# Shaping a minibinder for ribonuclease P protein component 2

Ribonuclease P protein component 2 from *Haloarcula marismortui* is part of the enzyme that trims the 5′ ends of precursor tRNAs. The site studied here spans a pair of helices, a neighbouring strand and nearby loops.

Target sequence: MKHLPKHLRPRWRYLAVGIETWPNASFGRRAFQREVWYAAQNLLGDTGSAETDMTVLQFHDYDGTAEAIVRTRRGQTNPARAALTCLDSVDDDDVRVRVRGISGTVRACEEKYIRGPPEFTEQRHVVFENADRSATVRPPRYDVETASDGAFVGATALDFR

The starting design was a 66-residue minibinder that met the site with its second helix.

Starting sequence: DEELAKYLEEMFEKAEKAIKEARKYIKEIREKGSASKEDIIELIVNTDIVDYSLEEALRALKKAAQ

Modelled complex:
Amino acid sequence: MKHLPKHLRPRWRYLAVGIETWPNASFGRRAFQREVWYAAQNLLGDTGSAETDMTVLQFHDYDGTAEAIVRTRRGQTNPARAALTCLDSVDDDDVRVRVRGISGTVRACEEKYIRGPPEFTEQRHVVFENADRSATVRPPRYDVETASDGAFVGATALDFR
Amino acid sequence: DEELAKYLEEMFEKAEKAIKEARKYIKEIREKGSASKEDIIELIVNTDIVDYSLEEALRALKKAAQ
Repeated sequence: MKHLPKHLRPRWRYLAVGIETWPNASFGRRAFQREVWYAAQNLLGDTGSAETDMTVLQFHDYDGTAEAIVRTRRGQTNPARAALTCLDSVDDDDVRVRVRGISGTVRACEEKYIRGPPEFTEQRHVVFENADRSATVRPPRYDVETASDGAFVGATALDFR
Repeated sequence: DEELAKYLEEMFEKAEKAIKEARKYIKEIREKGSASKEDIIELIVNTDIVDYSLEEALRALKKAAQ
């Protein structure tokens, strides 16, 4: 909204974050939320963390990469961004968190900064050794004729078994 | 091509602005002889902006090199 008087305007801002993980990382929204609170408390102290009121509204896991929308109070986007930048792990899984952008609504945040699943949203999933083919570094896509032994690995060649 | 050049220019411009902002806080710290919590937060924020902007530029360049 839109056309509300100033004192009734939304008091929230929404940060879209990209998260890089290892392919076998196993954590969800609750664990991420907990680490966000720890990072905020460690950087900002109890009072500062409470002022940011950081809440993970969305968390999307894509195996090796994830994305989230984190809500914070208007005026607190710099401390919130700093806290997210300081976040290095979730449940002992190393992560790298980057803020892609900030919006005044969840919808705007989703439209501008949330990228969705990798190109393989409906594809068959095959794990390959990286040593055999130069073409294995291509972006994810369908390759149904080679699904049994040589389909392309997504964005990472580190998912060996 | 021109689309790549425009994107790179945008990313480097964002980085340049963030570096300039960070240098303002660094200058203030040197004048005061100490860094406040706010100074550190602003430096972290602007550093993150530089990091993201340059990473995006590199991602685009790697794609173009293919």

Every structure and effect on binding below was computed from a model's assessment of the interface, and none was measured. Each mutant was built from and compared with the parent, the best design up to that point. All swaps were in the binder.

## Along the target's helices

The first mutant combined I41K and I44F. Binder Ile41 had rested against target Leu44 and Ala82, and binder Ile44 against target Ala82 and Thr85. Predicted binding was sharply reduced, and the binder could not be placed with confidence. Burying a charged lysine in a nonpolar patch was a likely cause, though the bulkier phenylalanine may have contributed.

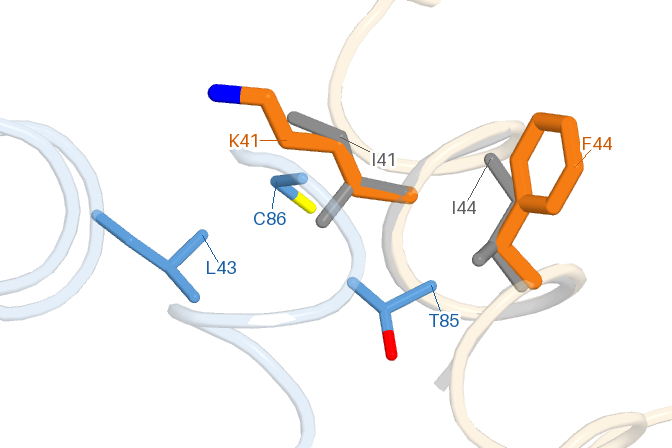
I41K and I44F near target Leu43, Thr85 and Cys86, with the old binder laid onto the new pose, old side chains gray, new ones orange and target residues blue. Dashes in these pictures mark polar contacts in a single prediction; only those that persist from model to model count as bonds in the text.

Next, E42Q and E55Q neutralized two glutamates. Binder Glu42 had hydrogen-bonded to target Asn78, while Glu55 only grazed target Arg98. This mutant ranked lower. Gln55 settled against the arginine, but Gln42 scarcely reached the asparagine, so the lost hydrogen bond may have outweighed the gains.

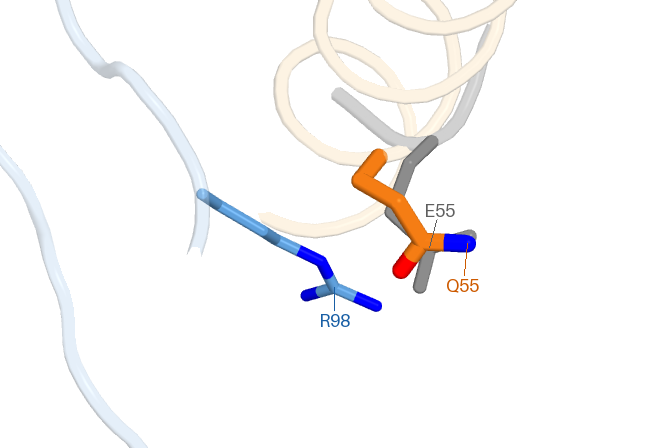
E55Q beside target Arg98.

I41K was then paired with I49L, changing the isoleucine on target Leu44 and Ala82 and another that leaned on target Arg81. The pair ranked far lower and yielded no reliable pose. Since isoleucine to leucine is a mild change, suspicion fell on the lysine.

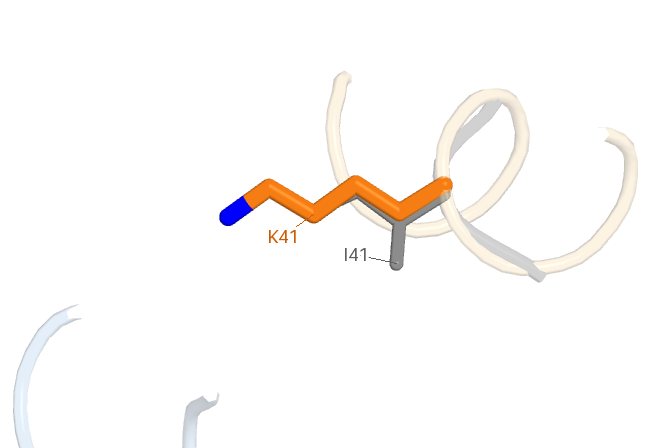
I41K, with the old binder laid onto the new pose.

## Between helix and strand

I49F and Y52D replaced the isoleucine on target Arg81 and a tyrosine that lay against target Arg98 and Arg100 and hydrogen-bonded to Arg115. Predicted binding was slightly reduced. Phe49 kept its predecessor's contact, but Asp52 found no steady partner, and binder Glu56 lost its salt bridge to target Arg115. Simply putting a negative charge near arginines was apparently not enough.

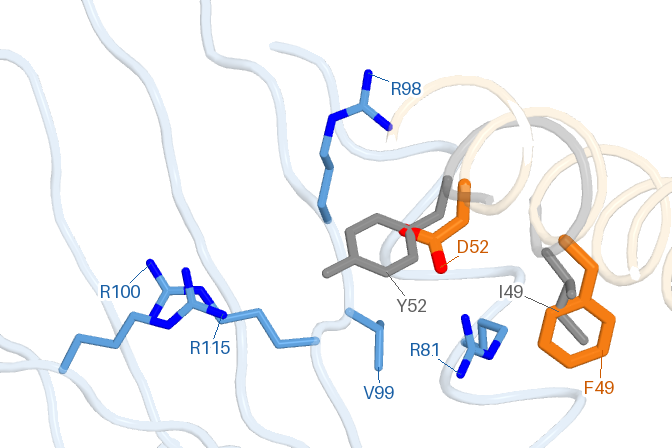
Y52D and I49F with target Arg81, Arg98, Val99, Arg100 and Arg115.

V45A and Y52N changed the same tyrosine along with a valine that touched target Asn78, Arg81 and Ala82. The mutant ranked higher and became the parent. Ala45 touched only target Asn78, while Asn52 hydrogen-bonded to the backbone of target Arg100. Binder Ile41, Glu42 and Asp48 all gained packing, suggesting that the smaller side chains together let the helix sit more snugly.

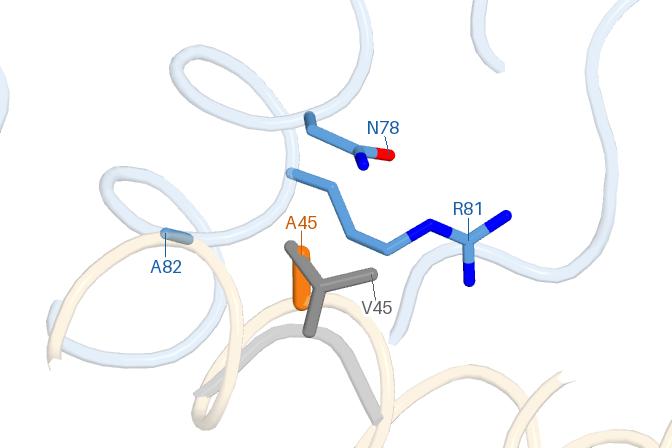
V45A beside target Asn78, Arg81 and Ala82.

I41K and I49L were applied to this new parent, where binder Ile41 touched target Leu43, Leu44 and Pro79, and Ile49 still met target Arg81. Predicted binding was greatly reduced, with no trustworthy pose. Every mutant carrying Lys41 behaved this way, which pointed to a need for a nonpolar side chain there, although the swap was never made alone.

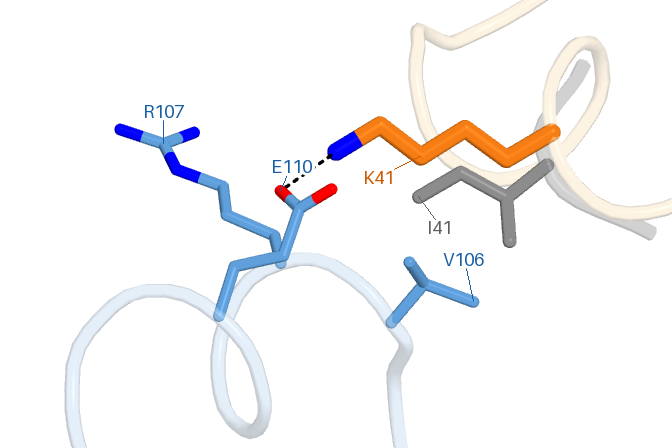
I41K with target Val106, Arg107 and Glu110, the old binder overlaid on the new pose.

## Facing the arginines

I49E and R59W came next. Binder Ile49 had rested on target Arg81, and binder Arg59 on target Arg115 despite their like charges. The result ranked lower. Both new residues kept those partners, but the pose shifted and binder Glu55 lost its salt bridge to target Arg98. That rearrangement may have cost more than any relief from repulsion.

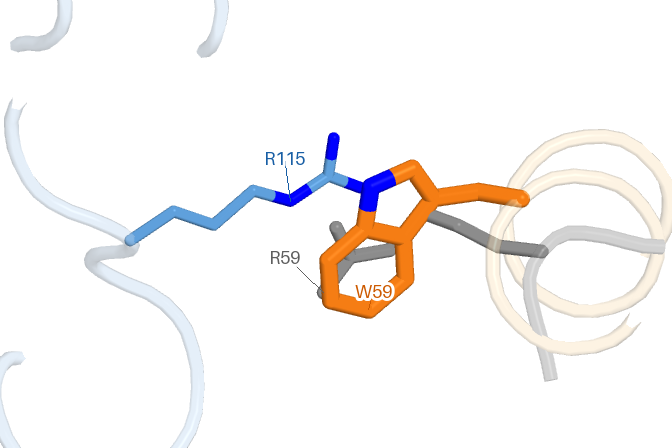
R59W beside target Arg115.

E10L and E55Y replaced a first-helix glutamate with no steady target contact and the glutamate bridging to target Arg98. Predicted binding improved, and both swaps were carried forward. In a shifted pose, Leu10 remained without a partner, while Tyr55 lay against the arginine. Aromatic rings pair well with arginine's flat, charged end, making tyrosine the likelier contributor, though leucine may have steadied its own helix.

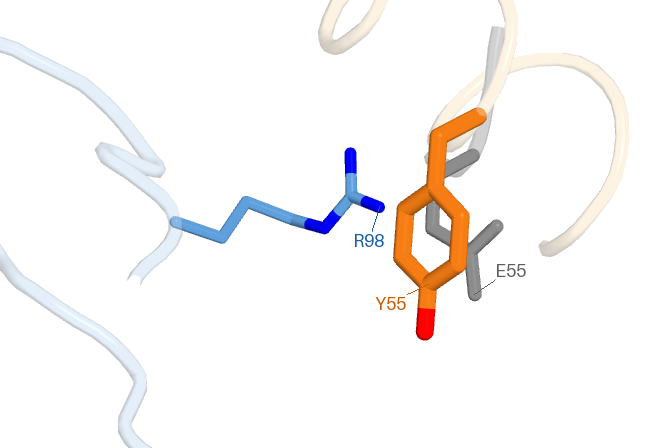
E55Y beside target Arg98.

D48A and I49K altered two neighbours of target Arg81. Binder Asp48 had formed a salt bridge with it and a hydrogen bond with target Thr85, while Ile49 lay alongside it. This mutant ranked higher and took over as parent. The binder shifted, with Ala48 tucked against both target residues and Lys49 hydrogen-bonding to target Asn78 while still touching the arginine. Binder Ile44 also reached target Cys86, and Tyr55 hydrogen-bonded to target Glu20. The new fit seemingly more than repaid the lost salt bridge.

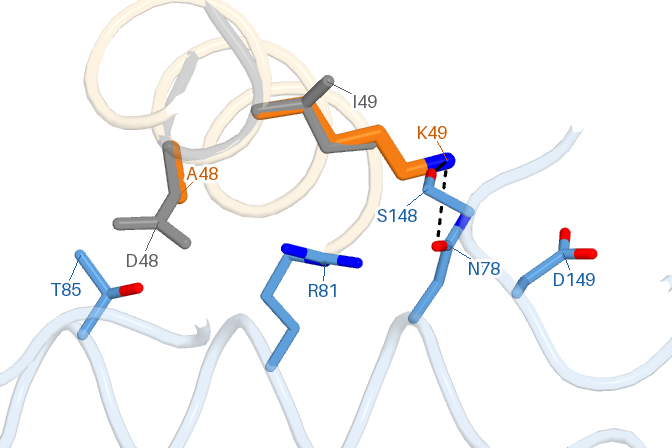
D48A and I49K with target Asn78, Arg81, Thr85, Ser148 and Asp149, the old binder overlaid on the new pose.

## The rim and target Asn78

M11K and K63R involved a methionine with no lasting target contact and a lysine that brushed target Arg138. Predicted binding was essentially unchanged, so the parent stayed. The pose moved, but neither new residue held a contact, as might be expected at the periphery.

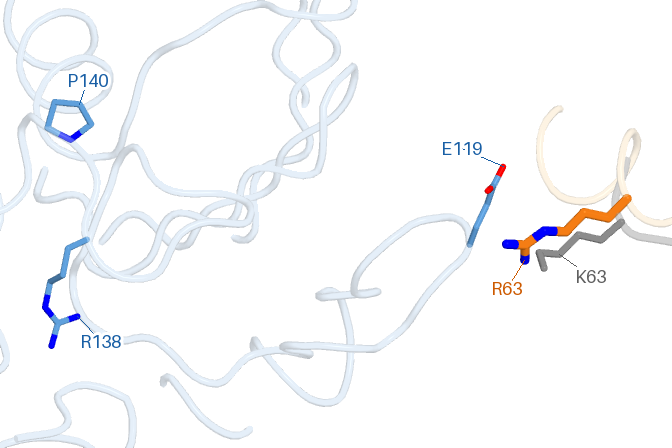
K63R with target Glu119, Arg138 and Pro140.

K14A and E42Y changed a lysine without a steady partner and the glutamate hydrogen-bonded to target Asn78. The mutant ranked lower. Tyr42 still touched that asparagine in a shifted pose, but neither it nor binder Lys49 hydrogen-bonded to it. As with E42Q, losing polar bonds here was a plausible cause.

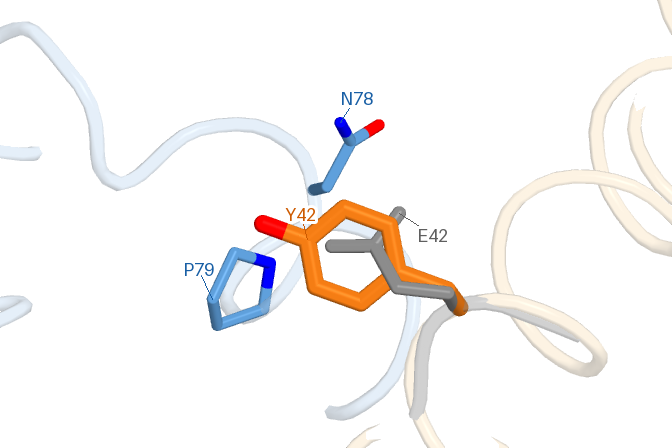
E42Y beside target Asn78 and Pro79.

L10N and A45N put asparagines in place of a leucine with no stable target contact and the alanine resting on target Asn78. Predicted binding was reduced. Asn45 hydrogen-bonded to target Asn78 and Arg81, but the binder moved, parting its Ile41 from target Pro79 and breaking the hydrogen bond from its Lys49. The larger side chain probably made its bonds at its neighbours' expense.

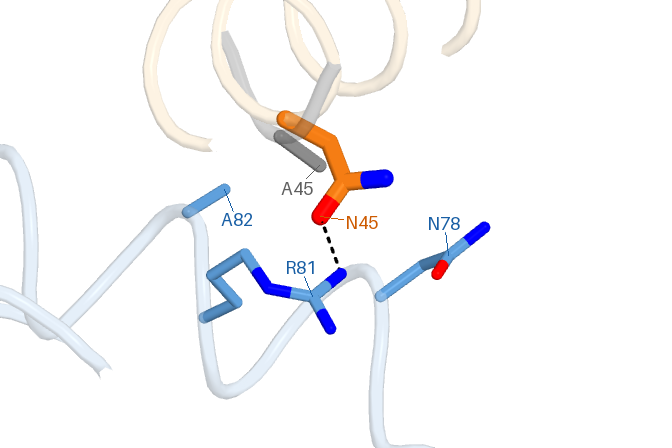
A45N beside target Asn78, Arg81 and Ala82.

## Across the loops, strand and helices

E56V and Q66S replaced the glutamate salt-bridged to target Arg115 and a terminal glutamine that skimmed target Thr121. This pair ranked lower. Val56 hardly reached the arginine, and Ser66 had no steady partner. The shifted pose added first-helix contacts, but these apparently could not make up for the salt bridge.

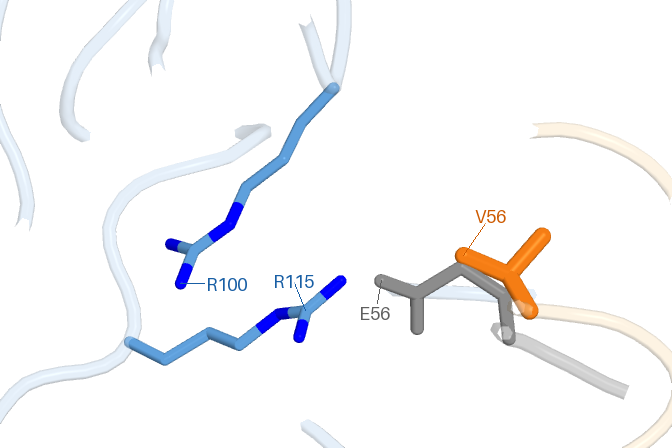
E56V with target Arg100 and Arg115.

N52F and Y55E followed. In this parent, binder Asn52 hydrogen-bonded to the backbone of target Val99, while Tyr55 engaged target Glu20 and Arg98. Predicted binding was reduced. The pose shifted, Phe52 leaned on target Arg100, and Glu55 recovered its salt bridge to target Arg98. Both of the old residues' hydrogen bonds were gone, as was one from binder Lys37 to the backbone of target Leu43, which may explain the decline.

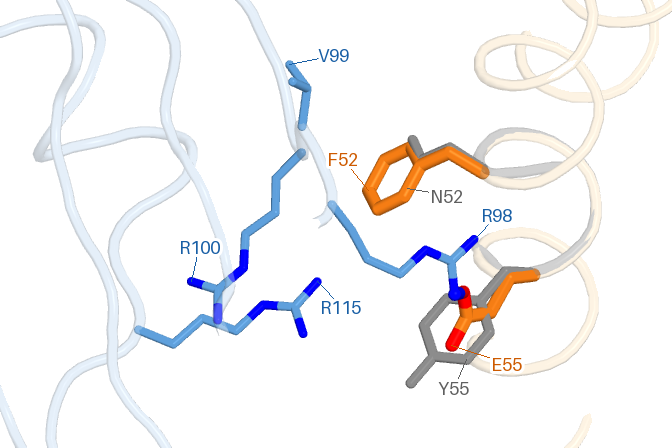
N52F and Y55E with target Arg98, Val99, Arg100 and Arg115, the old binder overlaid on the new pose.

L10H and I44Y changed the unpartnered leucine and the isoleucine seated on target Ala82, Thr85 and Cys86. The mutant ranked about level with the parent and was not kept. In a shifted pose, His10 hydrogen-bonded to the backbone of target Ala155, and Tyr44 touched target Leu43, Ala82 and Cys86. Binder Lys37 and Ile41 lost their contacts with target Leu43, so gains and losses may have cancelled.

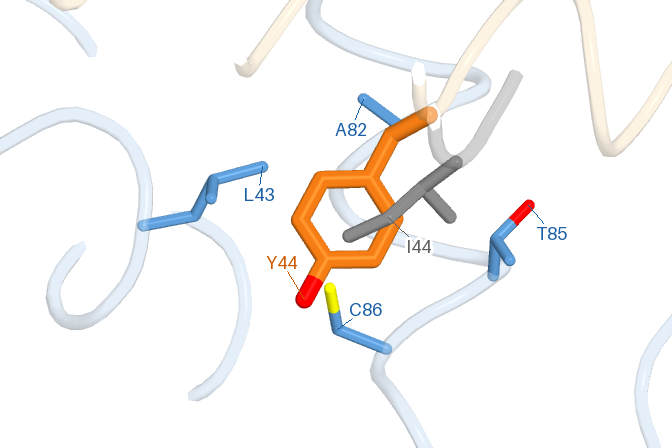
I44Y among target Leu43, Ala82, Thr85 and Cys86.

## What this target wants

The best design carried E10L, V45A, D48A, I49K, Y52N and E55Y. It ranked far higher than the start, and its interface was predicted with confidence.

Final sequence: DEELAKYLELMFEKAEKAIKEARKYIKEIREKGSASKEDIIELIANTAKVDNSLYEALRALKKAAQ

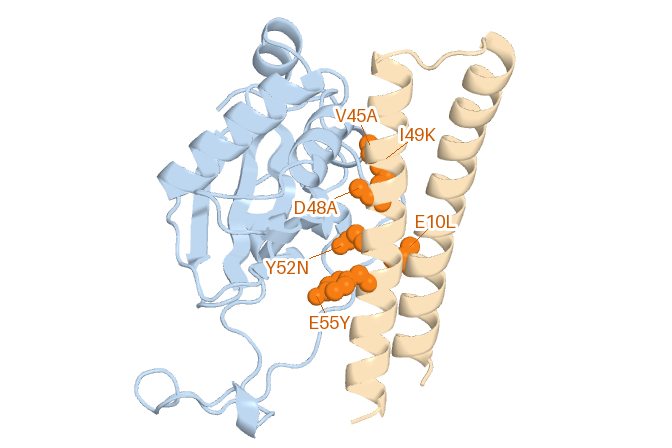
The final complex, with the target pale blue, the binder pale orange and side chains that differ from the start as orange spheres.

Because swaps came in pairs, preferences at single positions remain inferences. The predictions favored a nonpolar anchor, with binder Ile41 on target Leu43, Leu44 and Pro79, and binder Ile44 on target Ala82, Thr85 and Cys86. Tyrosine appeared tolerable at binder position 44. Small alanines suited positions 45 and 48 against the target helix, flanked by Glu42 and Lys49 as hydrogen-bond partners for target Asn78.

Farther along the binder, the predictions favored a compact, polar Asn52 bonding to the target strand's backbone, an aromatic Tyr55 meeting target Arg98 and Glu20, and an acidic Glu56 opposite target Arg115. Binder Lys37 and Asp51, never swapped, held the backbone of target Leu43 and the charge of target Arg98, respectively.

The clearest thing to avoid was lysine at binder position 41. The predictions also disfavored mutants that enlarged Ala45 or gave up the polar bonds to target Asn78 and Arg115, even when new contacts appeared elsewhere.